A glutamate on an exposed strand of PemK, a growth inhibitor from Alphaproteobacteria, offers a binder both a backbone to pair with and a charged side chain to lie against. Near it on this target is a hydrophobic patch with polar edges.

Target sequence: MSLPTPEPGLVIPYAYLWRHEHRKGQEEGRKVRPSVIVLSVQSPKGGAPRVTVAPITHTPPAKDGEAVELPPRVKQALGLDDDRSWIVLDEVNQFAWPGYDIRPVPGSKDRFAYGFIPPKLYDTVISRILELAAARRVTEILRD

Starting minibinder, 85 residues: MKEKEFSEDVQLLLNLKYLLYKIQRTKNKEEFKELKKDFLEAAKKFEDYMKEFRTENGSKADEIIEENAEEVLKEAIEFFEEKEQ

Folding the sequences together gives this model.
Amino acid sequence: MSLPTPEPGLVIPYAYLWRHEHRKGQEEGRKVRPSVIVLSVQSPKGGAPRVTVAPITHTPPAKDGEAVELPPRVKQALGLDDDRSWIVLDEVNQFAWPGYDIRPVPGSKDRFAYGFIPPKLYDTVISRILELAAARRVTEILRD
Amino acid sequence: MKEKEFSEDVQLLLNLKYLLYKIQRTKNKEEFKELKKDFLEAAKKFEDYMKEFRTENGSKADEIIEENAEEVLKEAIEFFEEKEQ
């Protein structure tokens, strides 16, 4: 069994902890959901990289610009379901890789990633996260 | 477990990595020129931030972030030299 290298754009099954769950005192995410790696920072002494992920949800965003819809073709390529989905951009989880919250892809014993989002979608995700962050509108939850 | 704002040093590093990603993928000469300009400006912002941090705190900023930024800069310089021979 081998875990993937945590690279930007990779979609993993992850027990994401929502901002509202954290504020209610929860320490664990309620459900495993696909989540996009937006940043991986290598440790200088060969320790675990620190990874930042953004969650994917079927809940439409309350405000435009705080989420990006996954195109149906992307969802199909990643092996995700047929329901509309959004990458939420105004909150992230950060953890030392691989942490305790990564899970196998449903239906697999040994696959821990859905695949990569395509370059055009990655460009949109990162540019919008940077815009939101510059406006002080991105919440980060440290999982460790 | 802690809630915080997405930190400025992480934002600066993400922007550097993102710009290099775009530079390495562009096929348009005018886009390359503009992205290179943006990258050099972002690199200067990062260096100014780290210099200011040391002045205000009397110590190094986060070593992990600085080393990652140095690797991005090294990779970018090598790429620029290769493209602009």

Everything said here about binding, structures and outcomes alike, is computed rather than measured.

At the start, the binder's short opening strand pairs with target E140 and L142. Its first helix covers target L39, I126 and L130, and its third meets target V41, Q42 and P44. Each mutant makes one replacement in the best design so far and is compared with it. Only improvements are carried forward.

Does K4->F, in the binder's strand, favour or disfavour binding?

Prediction: It disfavours binding. Phenylalanine keeps the backbone hydrogen bond to target E140 and the contact with L142, but no longer lies against E140. A flexible, positive side chain probably suits that acidic neighbour better.

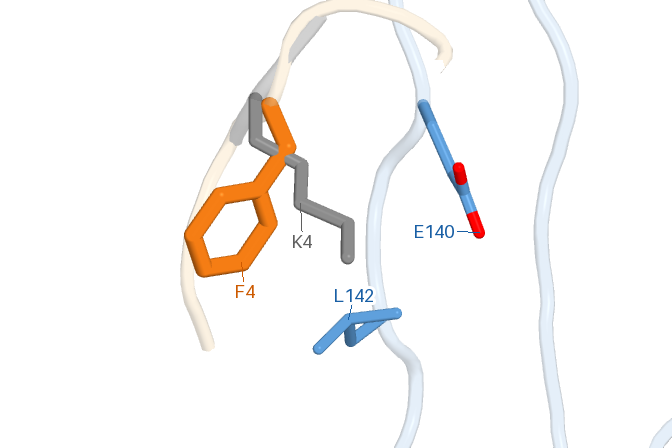
K4->F beside target E140 and L142, with the old side chain gray, the new one orange and target residues blue. These views use one predicted model apiece and draw its polar contacts as dashes; the text goes by what most predictions agree on, which may be fewer bonds.

How does the N15->R mutant, altered in the first helix, fare against the target?

Prediction: It fares about equally. Both side chains touch target L130, and the added charge finds no partner.

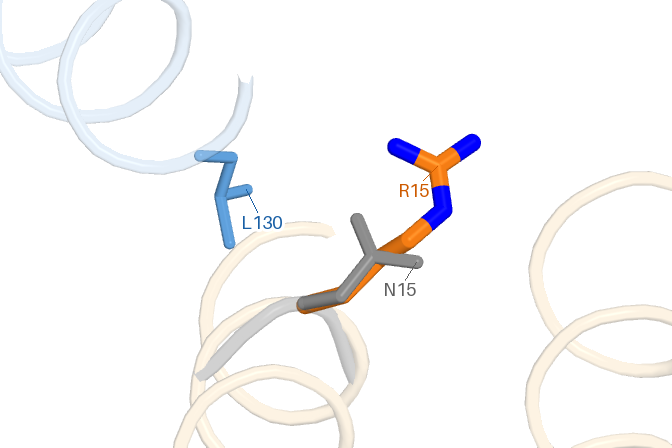
N15->R beside target L130.

How would K17->V, in the same helix, change engagement with the target?

Prediction: It weakens engagement. Valine still meets target L39, but binder Y18 loses its hydrogen bond to the backbone of target D123. Short, branched valine is a poor helix former and may disturb the local geometry.

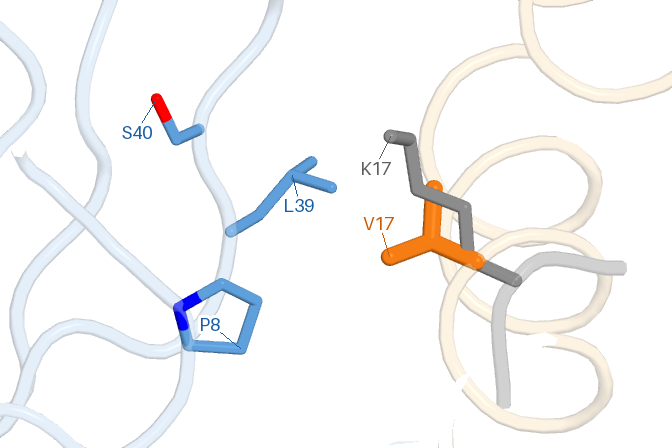
K17->V with target P8, L39 and S40.

Is binding favoured or disfavoured by F6->M, in the loop after the binder's strand?

Prediction: Binding is favoured, and this becomes the best design so far. Methionine gives up target V92 but keeps A133, V138 and E140, while binder Q11 gains hydrogen bonds to the backbone of target A133 and A134. A flexible chain may let its neighbours settle more closely than the rigid ring does.

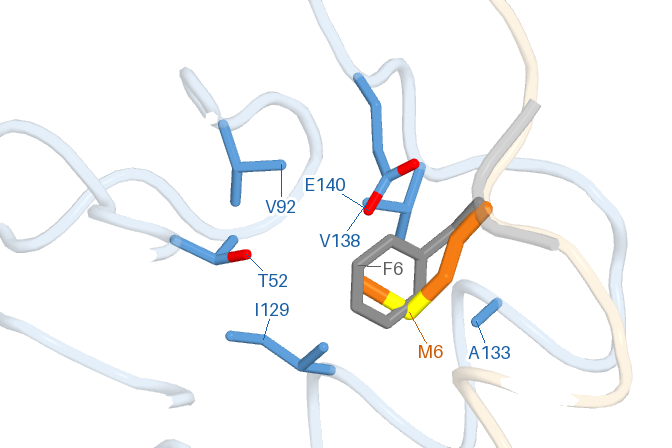
F6->M among target V92, I129, A133, V138 and E140.

With M6 now in the binder, how does the strand replacement K4->R fare?

Prediction: It fares much the same. Arginine, like lysine in this design, forms a salt bridge with target E140 and touches L142, so either long, positive side chain seems to serve.

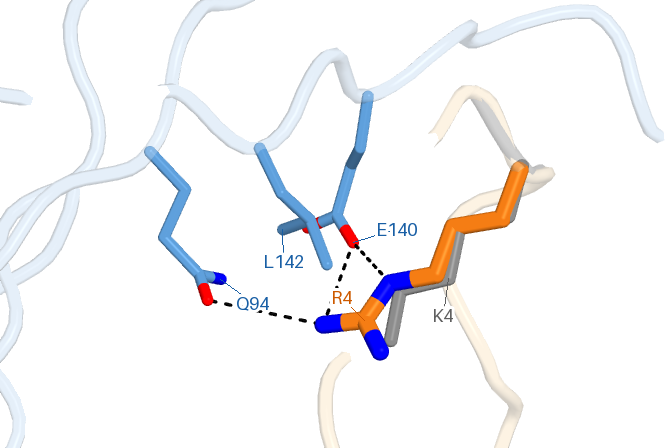
K4->R with target Q94, E140 and L142.

What would E67->F, in the third helix, do to engagement?

Prediction: It weakens engagement greatly. Glutamate rests against target P44, whereas phenylalanine meets target L39, V41 and R50. Accommodating the bulky ring there may shift the binder into a poorer position.

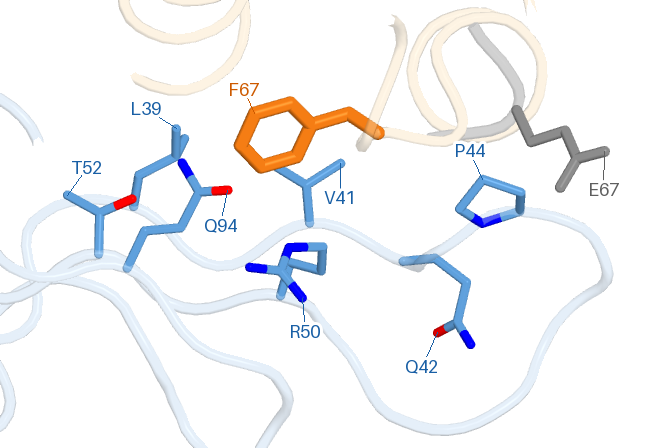
E67->F with target L39, V41, P44 and R50, the old binder laid onto the new pose.

Does I64->D, also in the third helix, favour or disfavour binding?

Prediction: It does neither. Isoleucine touches target P44, and aspartate touches neighbouring S43 instead. This loop is probably exposed enough to accept a charged neighbour.

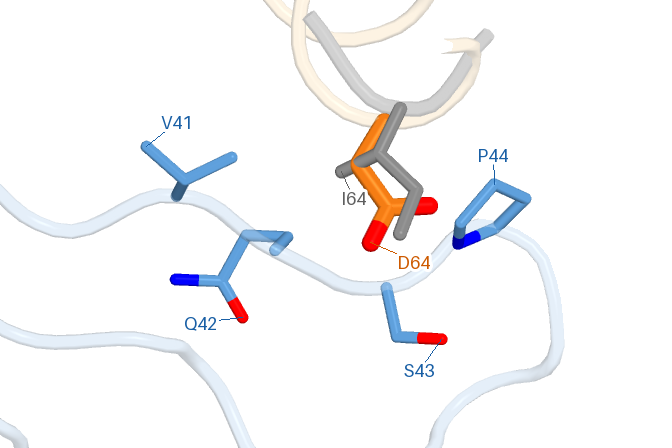
I64->D near target V41, Q42, S43 and P44.

How does Y18->Q, in the first helix, compare with the best design so far?

Prediction: It fares far worse. Glutamine preserves a hydrogen bond to target D123 but loses the ring's packing against D123 and I126, and binder N15 parts from target L130. The hydrogen bond apparently cannot make up for lost hydrophobic cover.

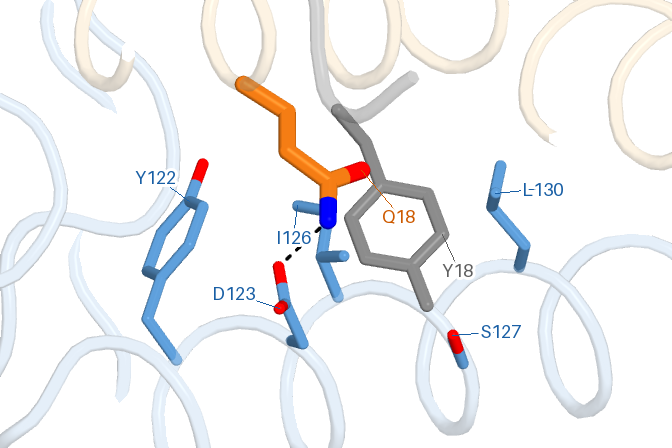
Y18->Q facing target D123, I126 and L130.

How would V10->P, early in the first helix, alter engagement?

Prediction: It weakens engagement sharply. Valine only grazes target L39 and E140, and proline only L39, yet binder M6 loses its packing against target A133 and E140. Proline lacks an amide hydrogen and constrains the backbone, so it may distort the segment that positions M6.

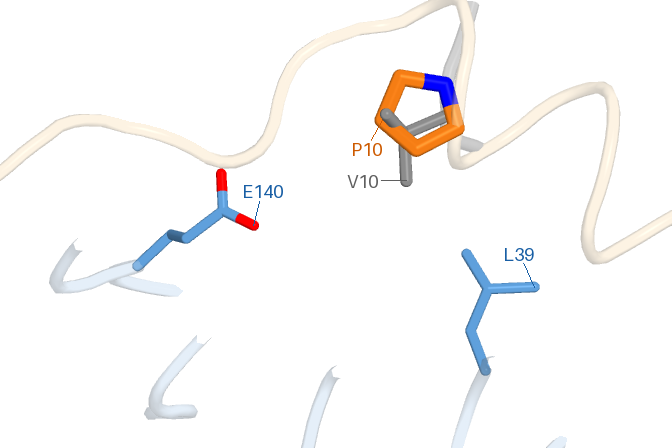
V10->P near target L39 and E140.

Does M1->H, at the binder's tip, help or hinder binding?

Prediction: It does neither. Histidine keeps methionine's contacts with target L17, H22, E27 and R143, and adds hydrogen bonds to target H22, E27 and L142. At a chain end, these may merely replace bonds to water.

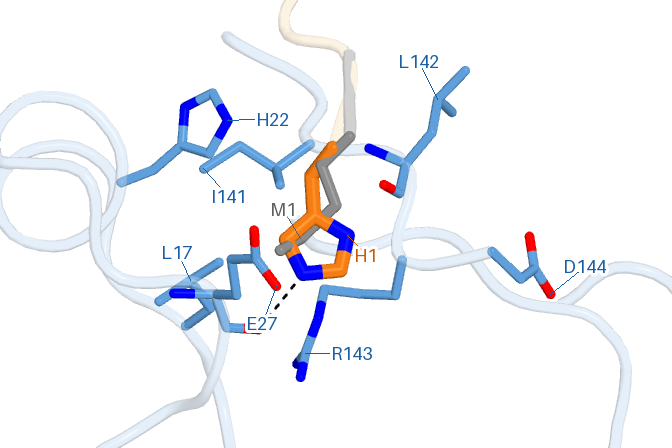
M1->H among target L17, H22, E27, L142 and R143.

How does the strand mutant E5->Q fare against the target?

Prediction: It comes out about level. Glutamine stays against target R136 and adds hydrogen bonds to target T139 and the backbone of R137 and V138. Losing a negative charge beside arginine may offset them.

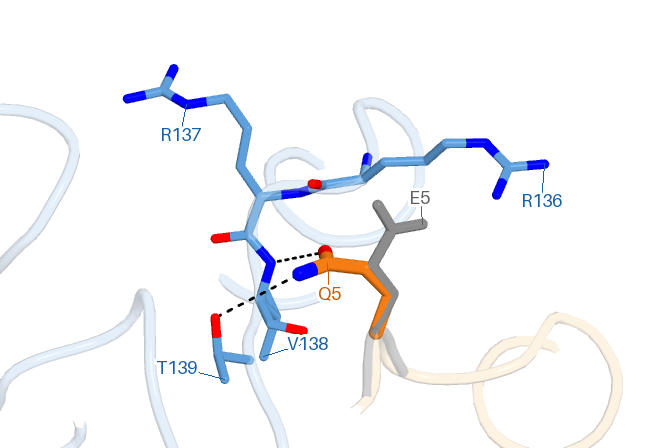
E5->Q with target R136, R137, V138 and T139.

How would E67->M, in the third helix, change engagement?

Prediction: It leaves engagement essentially unchanged. Methionine keeps target P44 and extends along Q42 and S43. Unlike phenylalanine, it seems pliable enough to stay beside this loop.

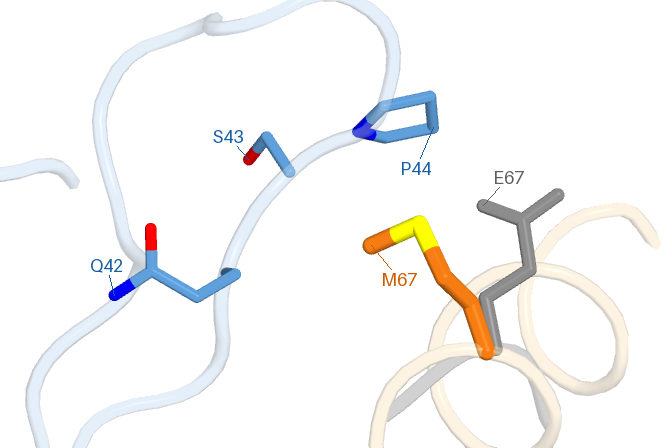
E67->M along target Q42, S43 and P44.

Is L19->I, in the first helix, favourable or unfavourable for binding?

Prediction: It is neither. Leucine and isoleucine both lack any lasting contact with the target here, and their similar chemistry probably preserves the fold.

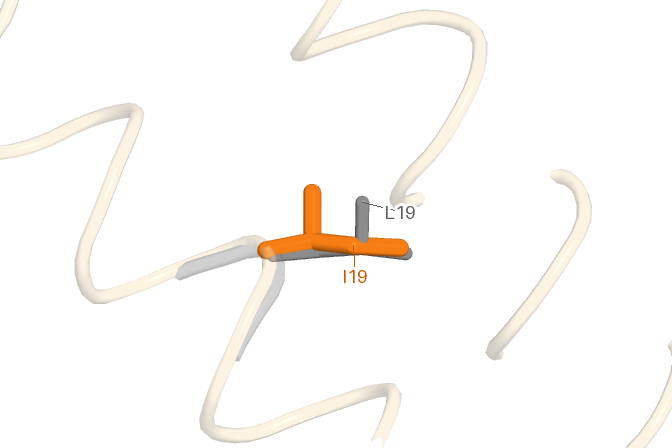
L19->I, with no target residue close enough to be drawn.

How does E3->K, in the strand, compare with the best design so far?

Prediction: It fares worse. Glutamate makes a salt bridge with target R23 and a hydrogen bond to H22. Lysine loses both, retaining only target T139, and its positive charge is probably unwelcome near that arginine.

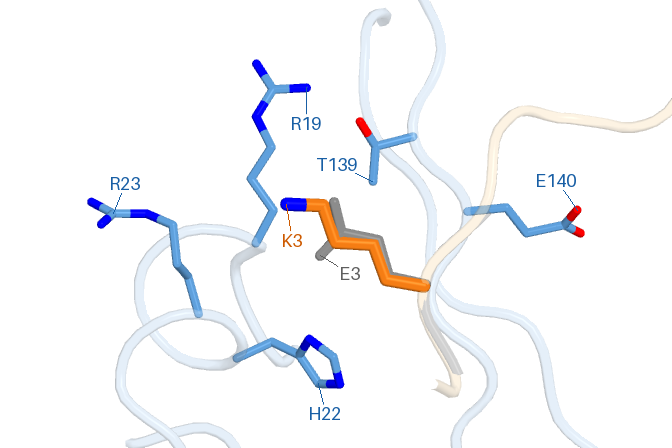
E3->K with target R19, H22, R23 and T139.

What would E67->D, in the third helix, do to engagement?

Prediction: Engagement stays about the same. The shorter acid loses target P44 and finds no steady substitute. That contact thus looks dispensable, suggesting that phenylalanine's cost comes from its ring.

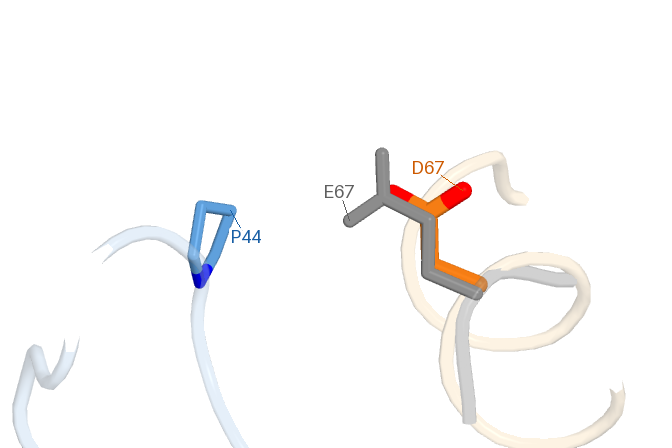
E67->D near target P44.

Does Y18->L, in the first helix, favour or disfavour binding?

Prediction: It favours binding, and the replacement is kept. Leucine gives up the hydrogen bond to target D123 but still lies against D123 and I126. Binder K22 now reaches target D123, while binder R25 forms a salt bridge with it and touches target P119. Together with the glutamine mutant, this suggests that hydrophobic packing matters most here, and that a smaller side chain lets the positive neighbours approach.

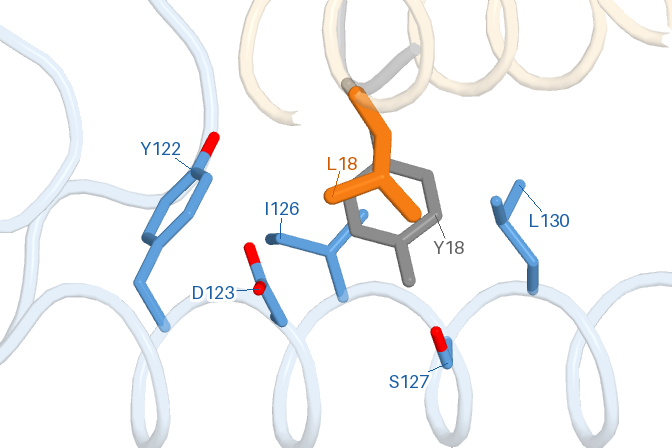
Y18->L facing target Y122, D123, I126 and L130.

The best design overall carries F6->M and Y18->L. It is predicted to bind far better than the start, with a confidently modelled interface.

Final sequence: MKEKEMSEDVQLLLNLKLLLYKIQRTKNKEEFKELKKDFLEAAKKFEDYMKEFRTENGSKADEIIEENAEEVLKEAIEFFEEKEQ

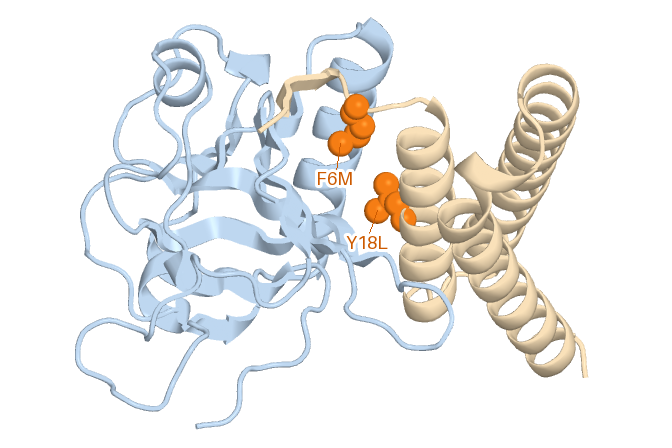
The final complex, with the target pale blue, the binder pale orange and the side chains from F6->M and Y18->L as orange spheres.

For this target, the predictions favour a binder whose backbone at positions 2, 4 and 6 pairs with target L142, E140 and V138. Nearby charges should be complementary, with glutamate at binder position 3 for target R23, and lysine or arginine at position 4 for target E140. At position 6, flexible methionine is preferred to phenylalanine.

Along the first helix, they favour hydrophobic cover of target L39, I126 and L130, supplied by binder L14 and L18 with K17 alongside. Binder Y21 rests against target P119 and Y122, and positive K22 and R25 meet target D123. In the third helix, binder N68 bonds to the backbone of target Q42, while positions 64 and 67 tolerate some variety.

The predictions argue against a positive charge at binder position 3, phenylalanine at 4 or 67, proline at 10, valine at 17, and a polar side chain at 18 that keeps a hydrogen bond at the expense of packing.